# Designing a nanobody against a Streptomyces acyl carrier protein

One serine stands out on an acyl carrier protein: flanked by an aspartate and a leucine, it is the attachment point for the arm that carries acyl chains. Our target is a Streptomyces member of this family, and our binder is a nanobody modelled against the surface around that serine.

Target sequence: MSAMYDRLVDLLVDRFEVDRSEIGPDTRFEDLDMDSLFLVELLLVIQSEFKVDIAEDAATPGDTITAVAELIARESAPAATATTAERA

Starting nanobody: QVQLVESGGGLVQPGGSLRLSCAASGRGFSFDNVRSLAWFRQAPGQGLEAVATIRVSRGRIYYADSVKGRFTISRDNSKNTLYLQMNSLRAEDTAVYYCAAVFKDNWDLDYWGQGTLVTVSS

Here is the predicted structure of the unmutated complex.
């Protein structure tokens, strides 16, 4: 399990009161009763906490926790959300 | 078609209370057919923030840390109405508050109200 996966799981547990025992790498958001409204909420928190620029429709309830963690990791390198890779 | 209409906003002093309501209208809406109900807010010049959510199928309620202990989300099934009781209001609670819902049959279709303004100011 990646460090980004662990951070995402912590976010779900801490901010959204998801039982950690219900979360695994193959768990889909829909398995946790998360619909499009929860994903809007989650993506807003991810953008803020992880400082990534992820489109609001980048994830669906059919996606796995692992798939979204991989997306965040891809969008985080090289810190693309609020700044460029260089100071201008 | 389902329409969500917020009400109860207004001007209130710090420390005061307000109760927001969100009434669902339209032939297709019923709390028996809703999956999630939530309140979001957007302060002037800020991004959207989730305030409180009810996940109906699991009977779980979520609150943002900034409002825990002060706000209570609830609903009245007989009136098809969602509520947000806001106590101990602070200036930073000033925002437009939005009601939102998702129905059981459409995981990807979220309905939003037009918002109600809450201003907390001395």
């Amino acid at each position: 399990m990646s460090a980004m996966y662990d951070r995402l799981v912590d976010l779900l547990v801490d901010r959204f009161e998801v039982d950690r025992s219900e979360i695994g790498p193959d768990t889909r958001f829909e398995d946790l009763d998360m619909d499009s409204l929860f994903l809007v909420e989650l993506l807003l928190v991810i953008q803020s906490e992880f400082k990534v620029d992820i489109a609001e429709d980048a994830a669906t309830p059919g996606d796995t926790i692992t798939a979204v963690a991989e997306l965040i990791a891809r969008e985080s390198a090289p810190a693309a959300t609020a700044t460029t890779a260089e100071r201008a | 078609q389902v329409q969500l209409v917020e009400s109860g906003g207004g001007l209130v002093q710090p420390g005061g209370s307000l109760r927001l309501s969100c009434a669902a209208s339209g032939r297709g809406f019923s709390f028996d057919n809703v999956r999630s109900l939530a309140w979001f807010r957007q302060a002037p010049g800020q991004g959207l923030e989730a305030v409180a959510t009810i996940r109906v199928s699991r009977g779980r309620i979520y609150y943002a840390d900034s409002v825990k202990g002060r706000f209570t989300i609830s609903r009245d099934n007989s009136k098809n109405t969602l509520y947000l009781q806001m106590n101990s209001l602070r200036a930073e609670d000033t925002a437009v508050y939005y009601c939102a819902a998702v129905f059981k049959d459409n995981w990807d279709l979220d309905y939003w109200g037009q918002g109600t303004l809450v201003t907390v100011s001395s």

All structures and mutation effects here come from computational prediction, with nothing measured. Each design mutates the baseline, meaning the best nanobody so far. Residues are numbered sequentially along each chain, without an antibody numbering scheme.

1. Mutating arginine 35 to tryptophan in CDR1 leaves computed binding about the same. The arginine forms a salt bridge with target Asp33 and rests against target Asp35, whereas the tryptophan only grazes Asp35. That salt bridge seems dispensable here, but with nothing gained, the starting nanobody remains the baseline.

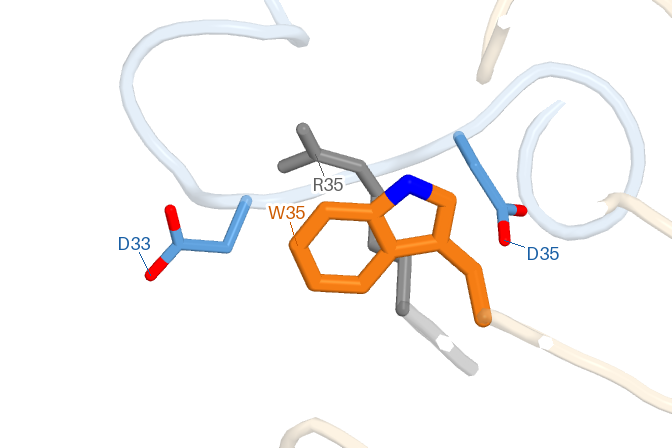
Arginine 35 to tryptophan beside target Asp33 and Asp35, with the old side chain gray, the new one orange and target residues blue. Each close-up shows one of several predicted models, with close polar atoms joined by dashes; the description keeps to bonds found in a majority of the models.

2. With alanine 100 to methionine in CDR3, predicted affinity decreases. The alanine sits against target Leu37, and the mutant cannot be placed reliably on the target. A plausible reading is that this spot suits a methyl group better than a long side chain.

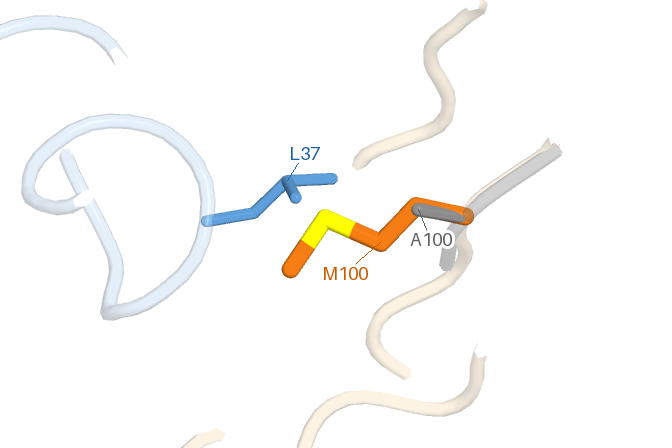
Alanine 100 to methionine near target Leu37, with the variant overlaid on the baseline pose.

3. Tyrosine 62 to isoleucine in CDR2 comes with valine 102 to leucine in CDR3, and computed binding goes down. In the baseline, the tyrosine lies against target Phe16 and Glu41, and the valine against target Asp35 and Leu37. Both replacements are hydrophobic but differently shaped, which may spoil the fit. The mutant's pose is too uncertain to show which one matters.

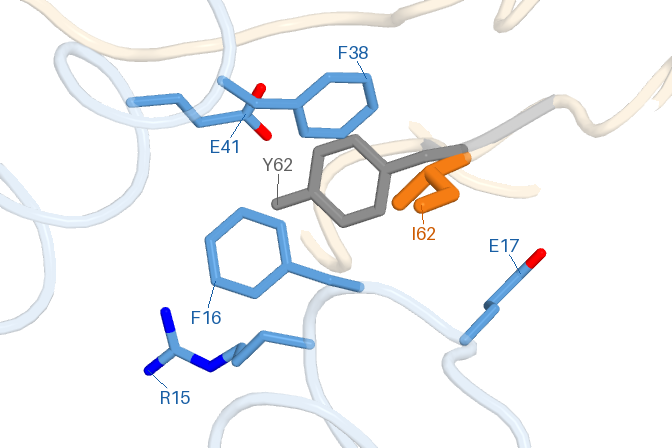
Tyrosine 62 to isoleucine, overlaid on the baseline pose near target Phe16, Phe38 and Glu41.

4. Pairing serine 36 to asparagine in CDR1 with threonine 53 to lysine in CDR2 decreases predicted affinity. Binder Ser36 normally hydrogen bonds to target Asp35 and touches target Leu37, while binder Thr53 hydrogen bonds to target Glu41. No dependable complex emerges for the mutant. Lysine could complement the glutamate's charge, but these positions may favor short hydroxyl side chains.

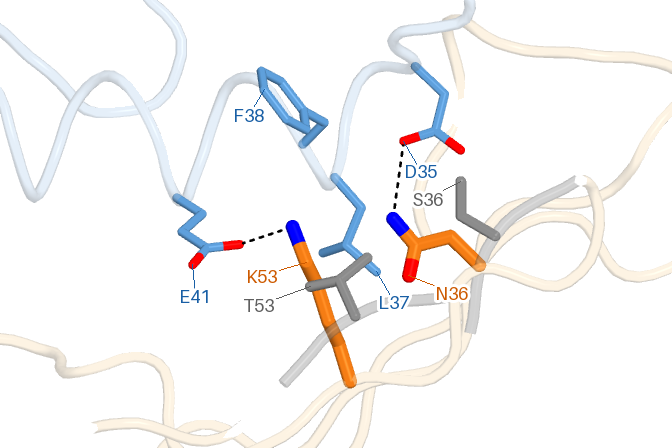
Serine 36 to asparagine and threonine 53 to lysine, with target Asp35, Leu37, Phe38 and Glu41.

5. Serine 36 to glycine, arginine 55 to tyrosine and leucine 109 to isoleucine together send computed binding sharply down. Glycine lacks the side chain of the serine that meets target Asp35 and Leu37. The original Arg55 in CDR2 leans on target Phe38, and Leu109 in CDR3 only brushes target Ser36. Without a trustworthy pose, the loss cannot be assigned to any one mutation.

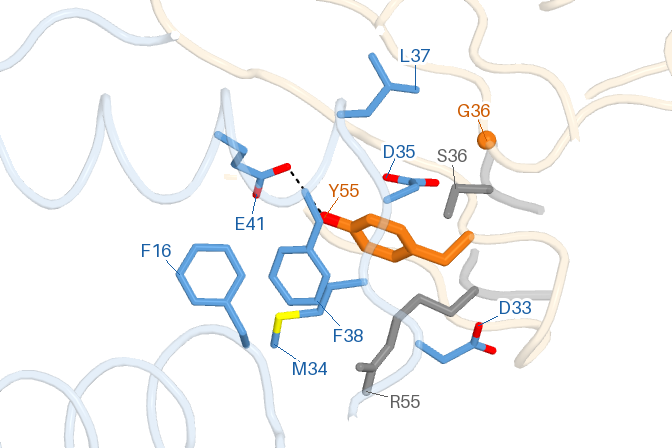
Arginine 55 to tyrosine and serine 36 to glycine, near target Asp35, Leu37, Phe38 and Glu41.

6. After tryptophan 107 to phenylalanine and leucine 109 to asparagine, both in CDR3, predicted affinity holds steady. The smaller ring covers the same target residues: Glu30, Asp33, Met34, Asp35 and Pro61. It also keeps both hydrogen bonds to target Ser36, which use the binder's backbone and so need no particular side chain. Binder position 109 stays at the fringe of the interface.

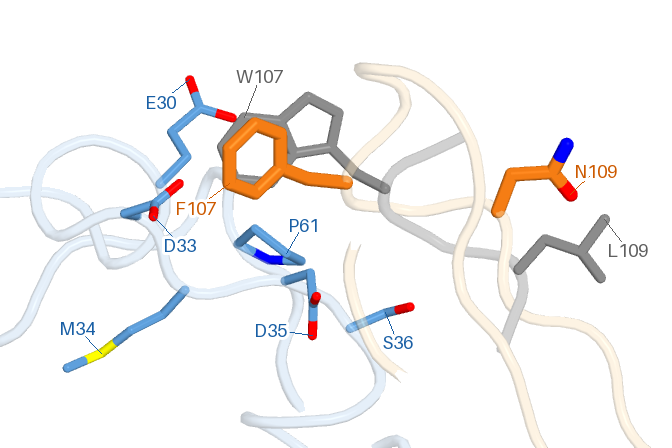
Tryptophan 107 to phenylalanine and leucine 109 to asparagine, near target Met34, Asp35, Ser36 and Pro61.

7. Changing serine 57 to threonine in CDR2 makes little difference to computed binding. Both residues hydrogen bond to target Asp33, and the extra methyl group finds no new partner. The baseline is still the starting nanobody.

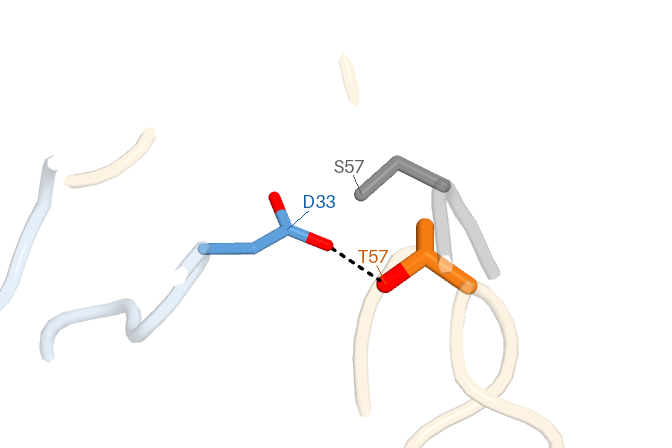
Serine 57 to threonine beside target Asp33.

8. Arginine 55 to tyrosine returns, now with aspartate 108 to asparagine, and predicted affinity increases. The tyrosine keeps the contact with target Phe38 and also reaches target Glu41, touching it and forming a hydrogen bond. Binder position 108 only skims target Ser36 and Pro61 either way. Elsewhere, binder Arg35 gains a salt bridge to target Asp35, and binder Arg35 and Tyr62 gain hydrogen bonds to the backbones of target Asp33 and Phe16, respectively. Binder Tyr62 loses contact with Glu41, and binder Trp107 drops one bond to target Ser36. A ring bearing a hydroxyl seems well matched to neighboring aromatic and acidic residues, though removing a negative charge near an acidic target may also help. Both mutations enter the baseline.

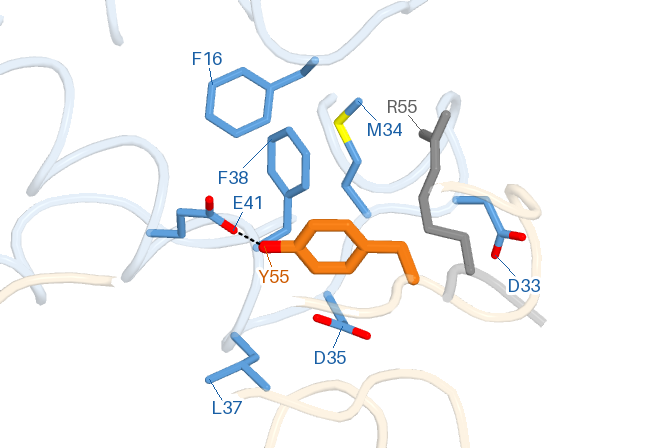
Arginine 55 to tyrosine among target residues including Phe16, Phe38 and Glu41.

9. With aspartate 110 to isoleucine in CDR3, computed binding goes up. The aspartate hydrogen bonds to target Ser36, while the isoleucine nestles against both that serine and target Leu37. Covering a leucine with a hydrophobic side chain is probably worth more than the lost bond, and another negative charge disappears. Binder Trp107 regains its second bond to target Ser36, although binder Tyr55, Ala100 and Trp112 lose packing against target Glu41, Leu37 and Val40, respectively. This design becomes the baseline.

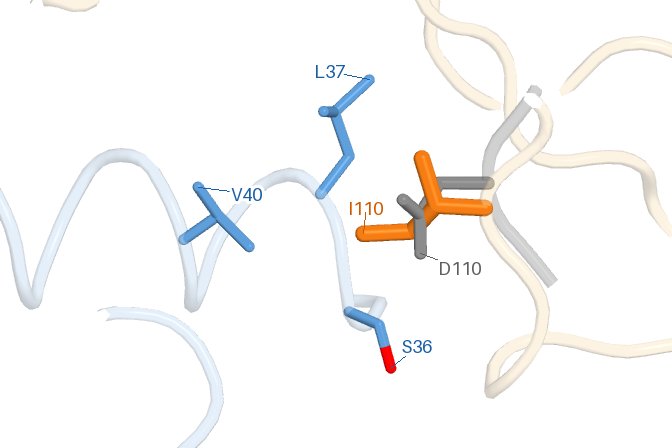
Aspartate 110 to isoleucine beside target Ser36, Leu37 and Val40.

10. Combining serine 36 to arginine, tyrosine 55 to arginine and tyrosine 62 to lysine decreases predicted affinity. The new residues form salt bridges with target Asp35, Asp33 and Glu41, respectively. However, the tyrosines' hydrogen bonds vanish, as do those from binder Thr53, Ser57 and Arg58 to target Glu41, Asp33 and Leu32. Matching the target's charge apparently fails to repay the disruption of that network.

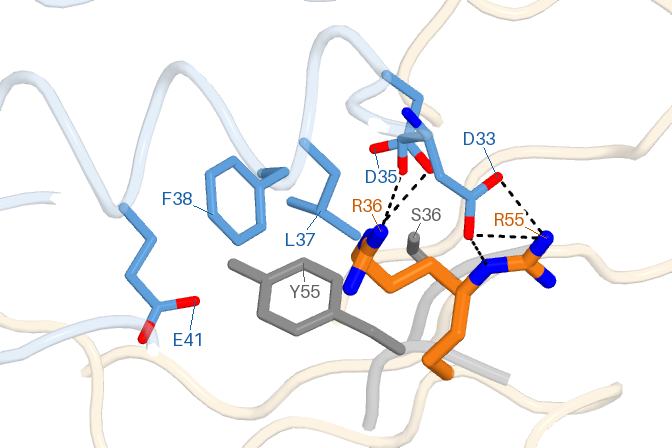
Serine 36 to arginine and tyrosine 55 to arginine, near target Asp33, Asp35, Phe38 and Glu41.

11. Phenylalanine 29 to valine, arginine 60 to alanine and tryptophan 107 to isoleucine arrive together, and computed binding goes up. Binder position 29 has no stable contact before or after, and Ala60 gives up the salt bridge that the baseline's arginine makes with target Glu17. Binder Ile107 touches target Asp35 and Pro61, leaving Glu30, Asp33 and Met34, but retains both backbone hydrogen bonds to target Ser36. These contacts do not explain the gain. All three mutations carry forward.

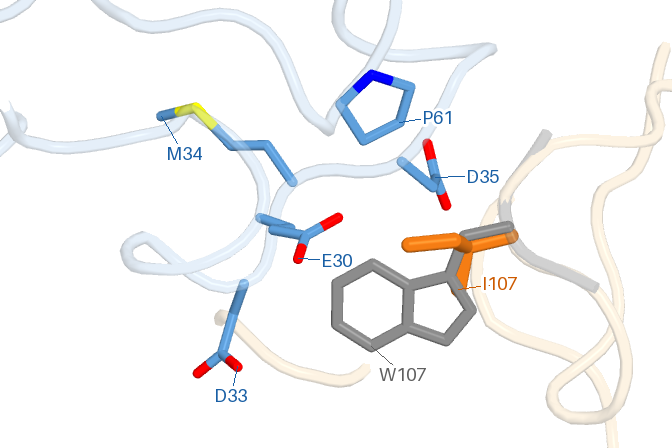
Tryptophan 107 to isoleucine, with target Glu30, Asp33, Met34, Asp35 and Pro61.

12. On mutating threonine 53 to tyrosine and alanine 100 to leucine, predicted affinity decreases steeply. The threonine hydrogen bonds to target Glu41, and the alanine now lies just within reach of target Leu37. The mutant has no well-defined position on the target. Crowding is a reasonable guess, since designs 2 and 4 also enlarge one of these residues and lose ground.

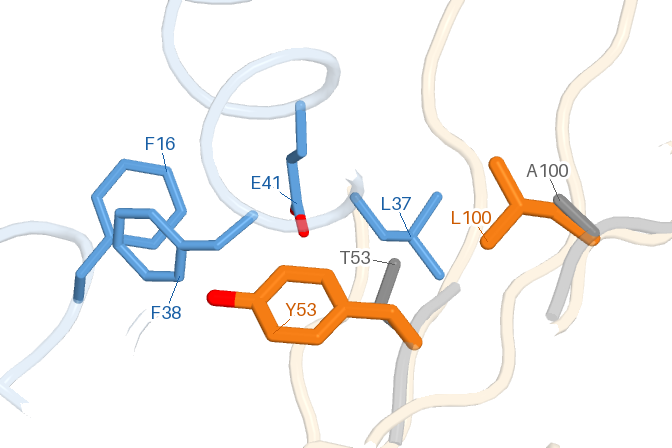
Threonine 53 to tyrosine and alanine 100 to leucine, overlaid on the baseline pose near target Leu37 and Glu41.

13. Leucine 37 to tyrosine, arginine 58 to tyrosine and alanine 100 to tyrosine take computed binding far down. Binder position 37 still only grazes target Leu37, and binder Tyr58 reproduces the arginine's contacts with target Met34 and the backbone of Leu32. Binder Tyr100 now presses on target Leu37, while binder Ile110 loses its contact there. The large ring may displace a better partner, though the three mutations cannot be separated.

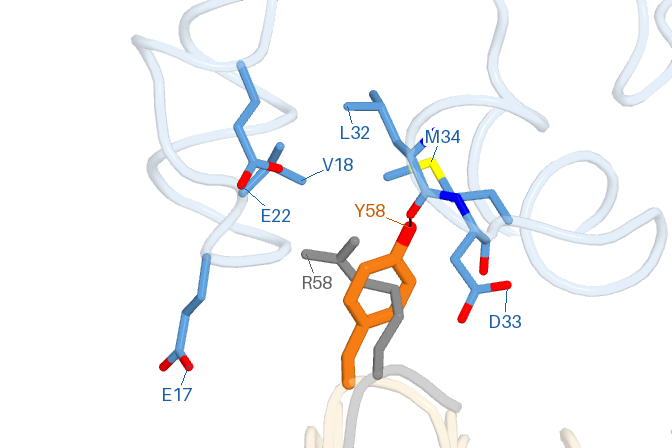
Arginine 58 to tyrosine near target Glu22, Leu32, Asp33 and Met34.

14. With arginine 35 to tyrosine, tyrosine 55 to valine and asparagine 108 to tryptophan, predicted affinity decreases greatly. Binder Tyr35 keeps the bond to the backbone of target Asp33 but cannot form a salt bridge with Asp35. Binder Val55 reaches neither target Phe38 nor Glu41, and binder Ser36 slips off target Leu37. New contacts, including binder Trp108 against target Thr60 and Pro61, do not compensate. Given that design 1 tolerates losing Arg35, position 55 is the stronger suspect.

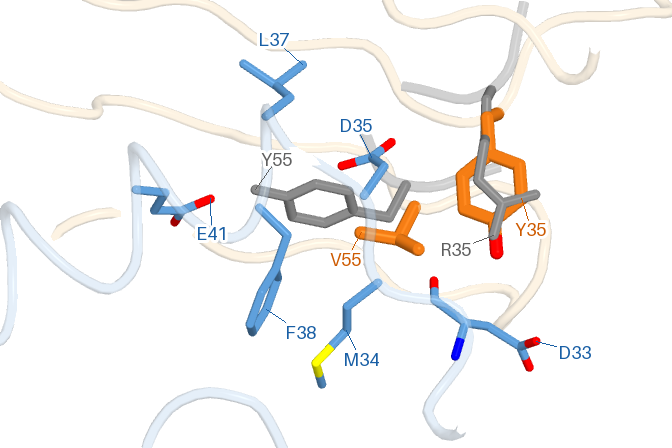
Arginine 35 to tyrosine and tyrosine 55 to valine, near target Asp33, Asp35, Phe38 and Glu41.

15. Tyrosine 62 to glutamate, valine 102 to lysine and isoleucine 107 to leucine drive computed binding down by a wide margin. The original residues touch target Phe16, Leu37 and Pro61, respectively, among other contacts, and the mutant's placement is unreliable. Putting charges against the first two hydrophobic residues is probably costly. Design 3 also suffers when binder positions 62 and 102 change together.

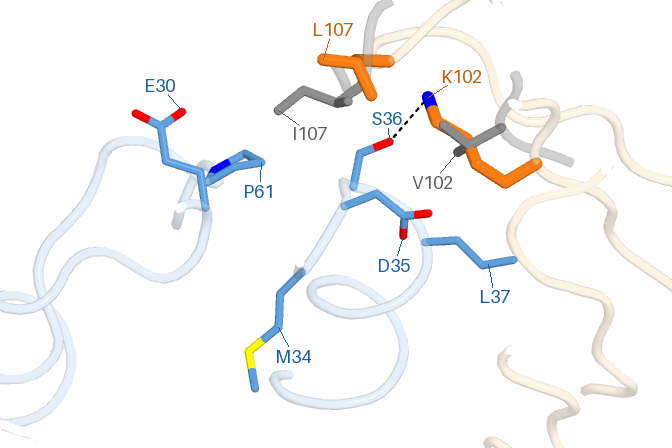
Isoleucine 107 to leucine and valine 102 to lysine, near target Asp35, Ser36, Leu37 and Pro61.

16. Switching lysine 104 to aspartate in CDR3 leaves predicted affinity essentially level. Neither residue makes a lasting contact with the target, which may be why the charge reversal is tolerated. Binder Arg35 loses its bond to the backbone of target Asp33 at no evident cost. The baseline keeps its lysine.

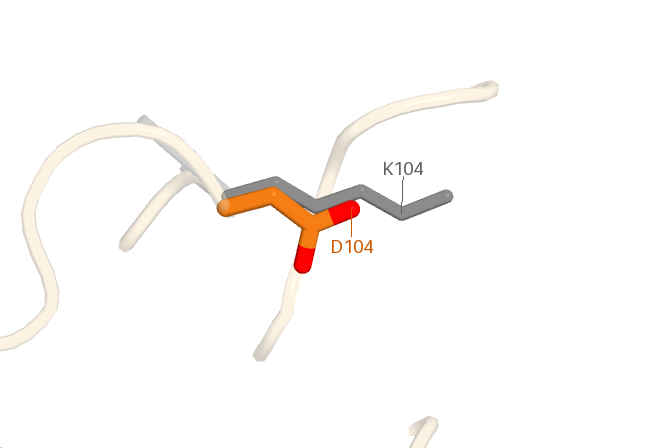
Lysine 104 to aspartate, with no target residue close enough to draw.

17. With asparagine 33 to aspartate in CDR1 and aspartate 105 to glutamate in CDR3, computed binding hardly moves. Neither binder position engages the target consistently before or after, and neither mutation is kept.

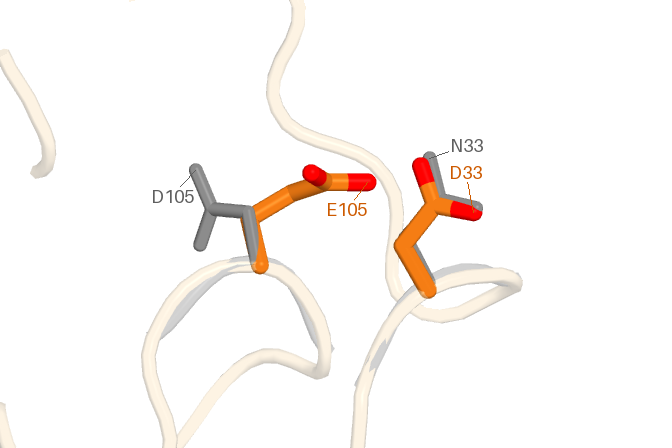
Asparagine 33 to aspartate and aspartate 105 to glutamate, with no target residue near enough to show.

The best nanobody overall is design 11, with a confidently modelled interface and a predicted affinity far above that of the start. It differs from the starting sequence by carrying Val29, Tyr55, Ala60, Ile107, Asn108 and Ile110.

Final nanobody: QVQLVESGGGLVQPGGSLRLSCAASGRGVSFDNVRSLAWFRQAPGQGLEAVATIYVSRGAIYYADSVKGRFTISRDNSKNTLYLQMNSLRAEDTAVYYCAAVFKDNINLIYWGQGTLVTVSS

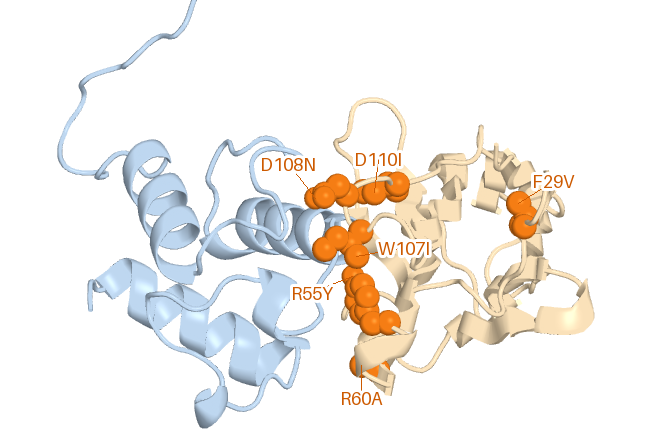
The whole final complex, with the target pale blue, the nanobody pale orange and side chains that differ from the start as orange spheres.

For this target, the predictions favor a close hydrophobic fit around its Leu37. Binder Ala38, Phe40, Val102 and Ile110 supply that fit, with framework Phe40 and Leu48 extending it to target Leu44. The clearest single lesson is at binder position 110, where isoleucine outperforms aspartate. Target Ser36 is held by the backbone of binder position 107, where a large aromatic side chain appears unnecessary.

Around that center, the favored designs use hydroxyl groups: small ones at binder Ser36 and Thr53 for target Asp35 and Glu41, and aromatic ones at binder Tyr55 and Tyr62, which cover target Phe38 and Phe16 while making hydrogen bonds. Binder Arg35, Ser57 and Arg58 line the target from Leu32 to Asp35, and the first two tolerate the replacements tried singly.

The predictions argue against enlarging binder Ala100. On the less direct evidence of combined mutations, they also disfavor bulk at binder position 53, replacing Ser36 or either of those tyrosines, a charge at position 102, and adding positive residues at the expense of existing hydrogen bonds simply because the target is acidic.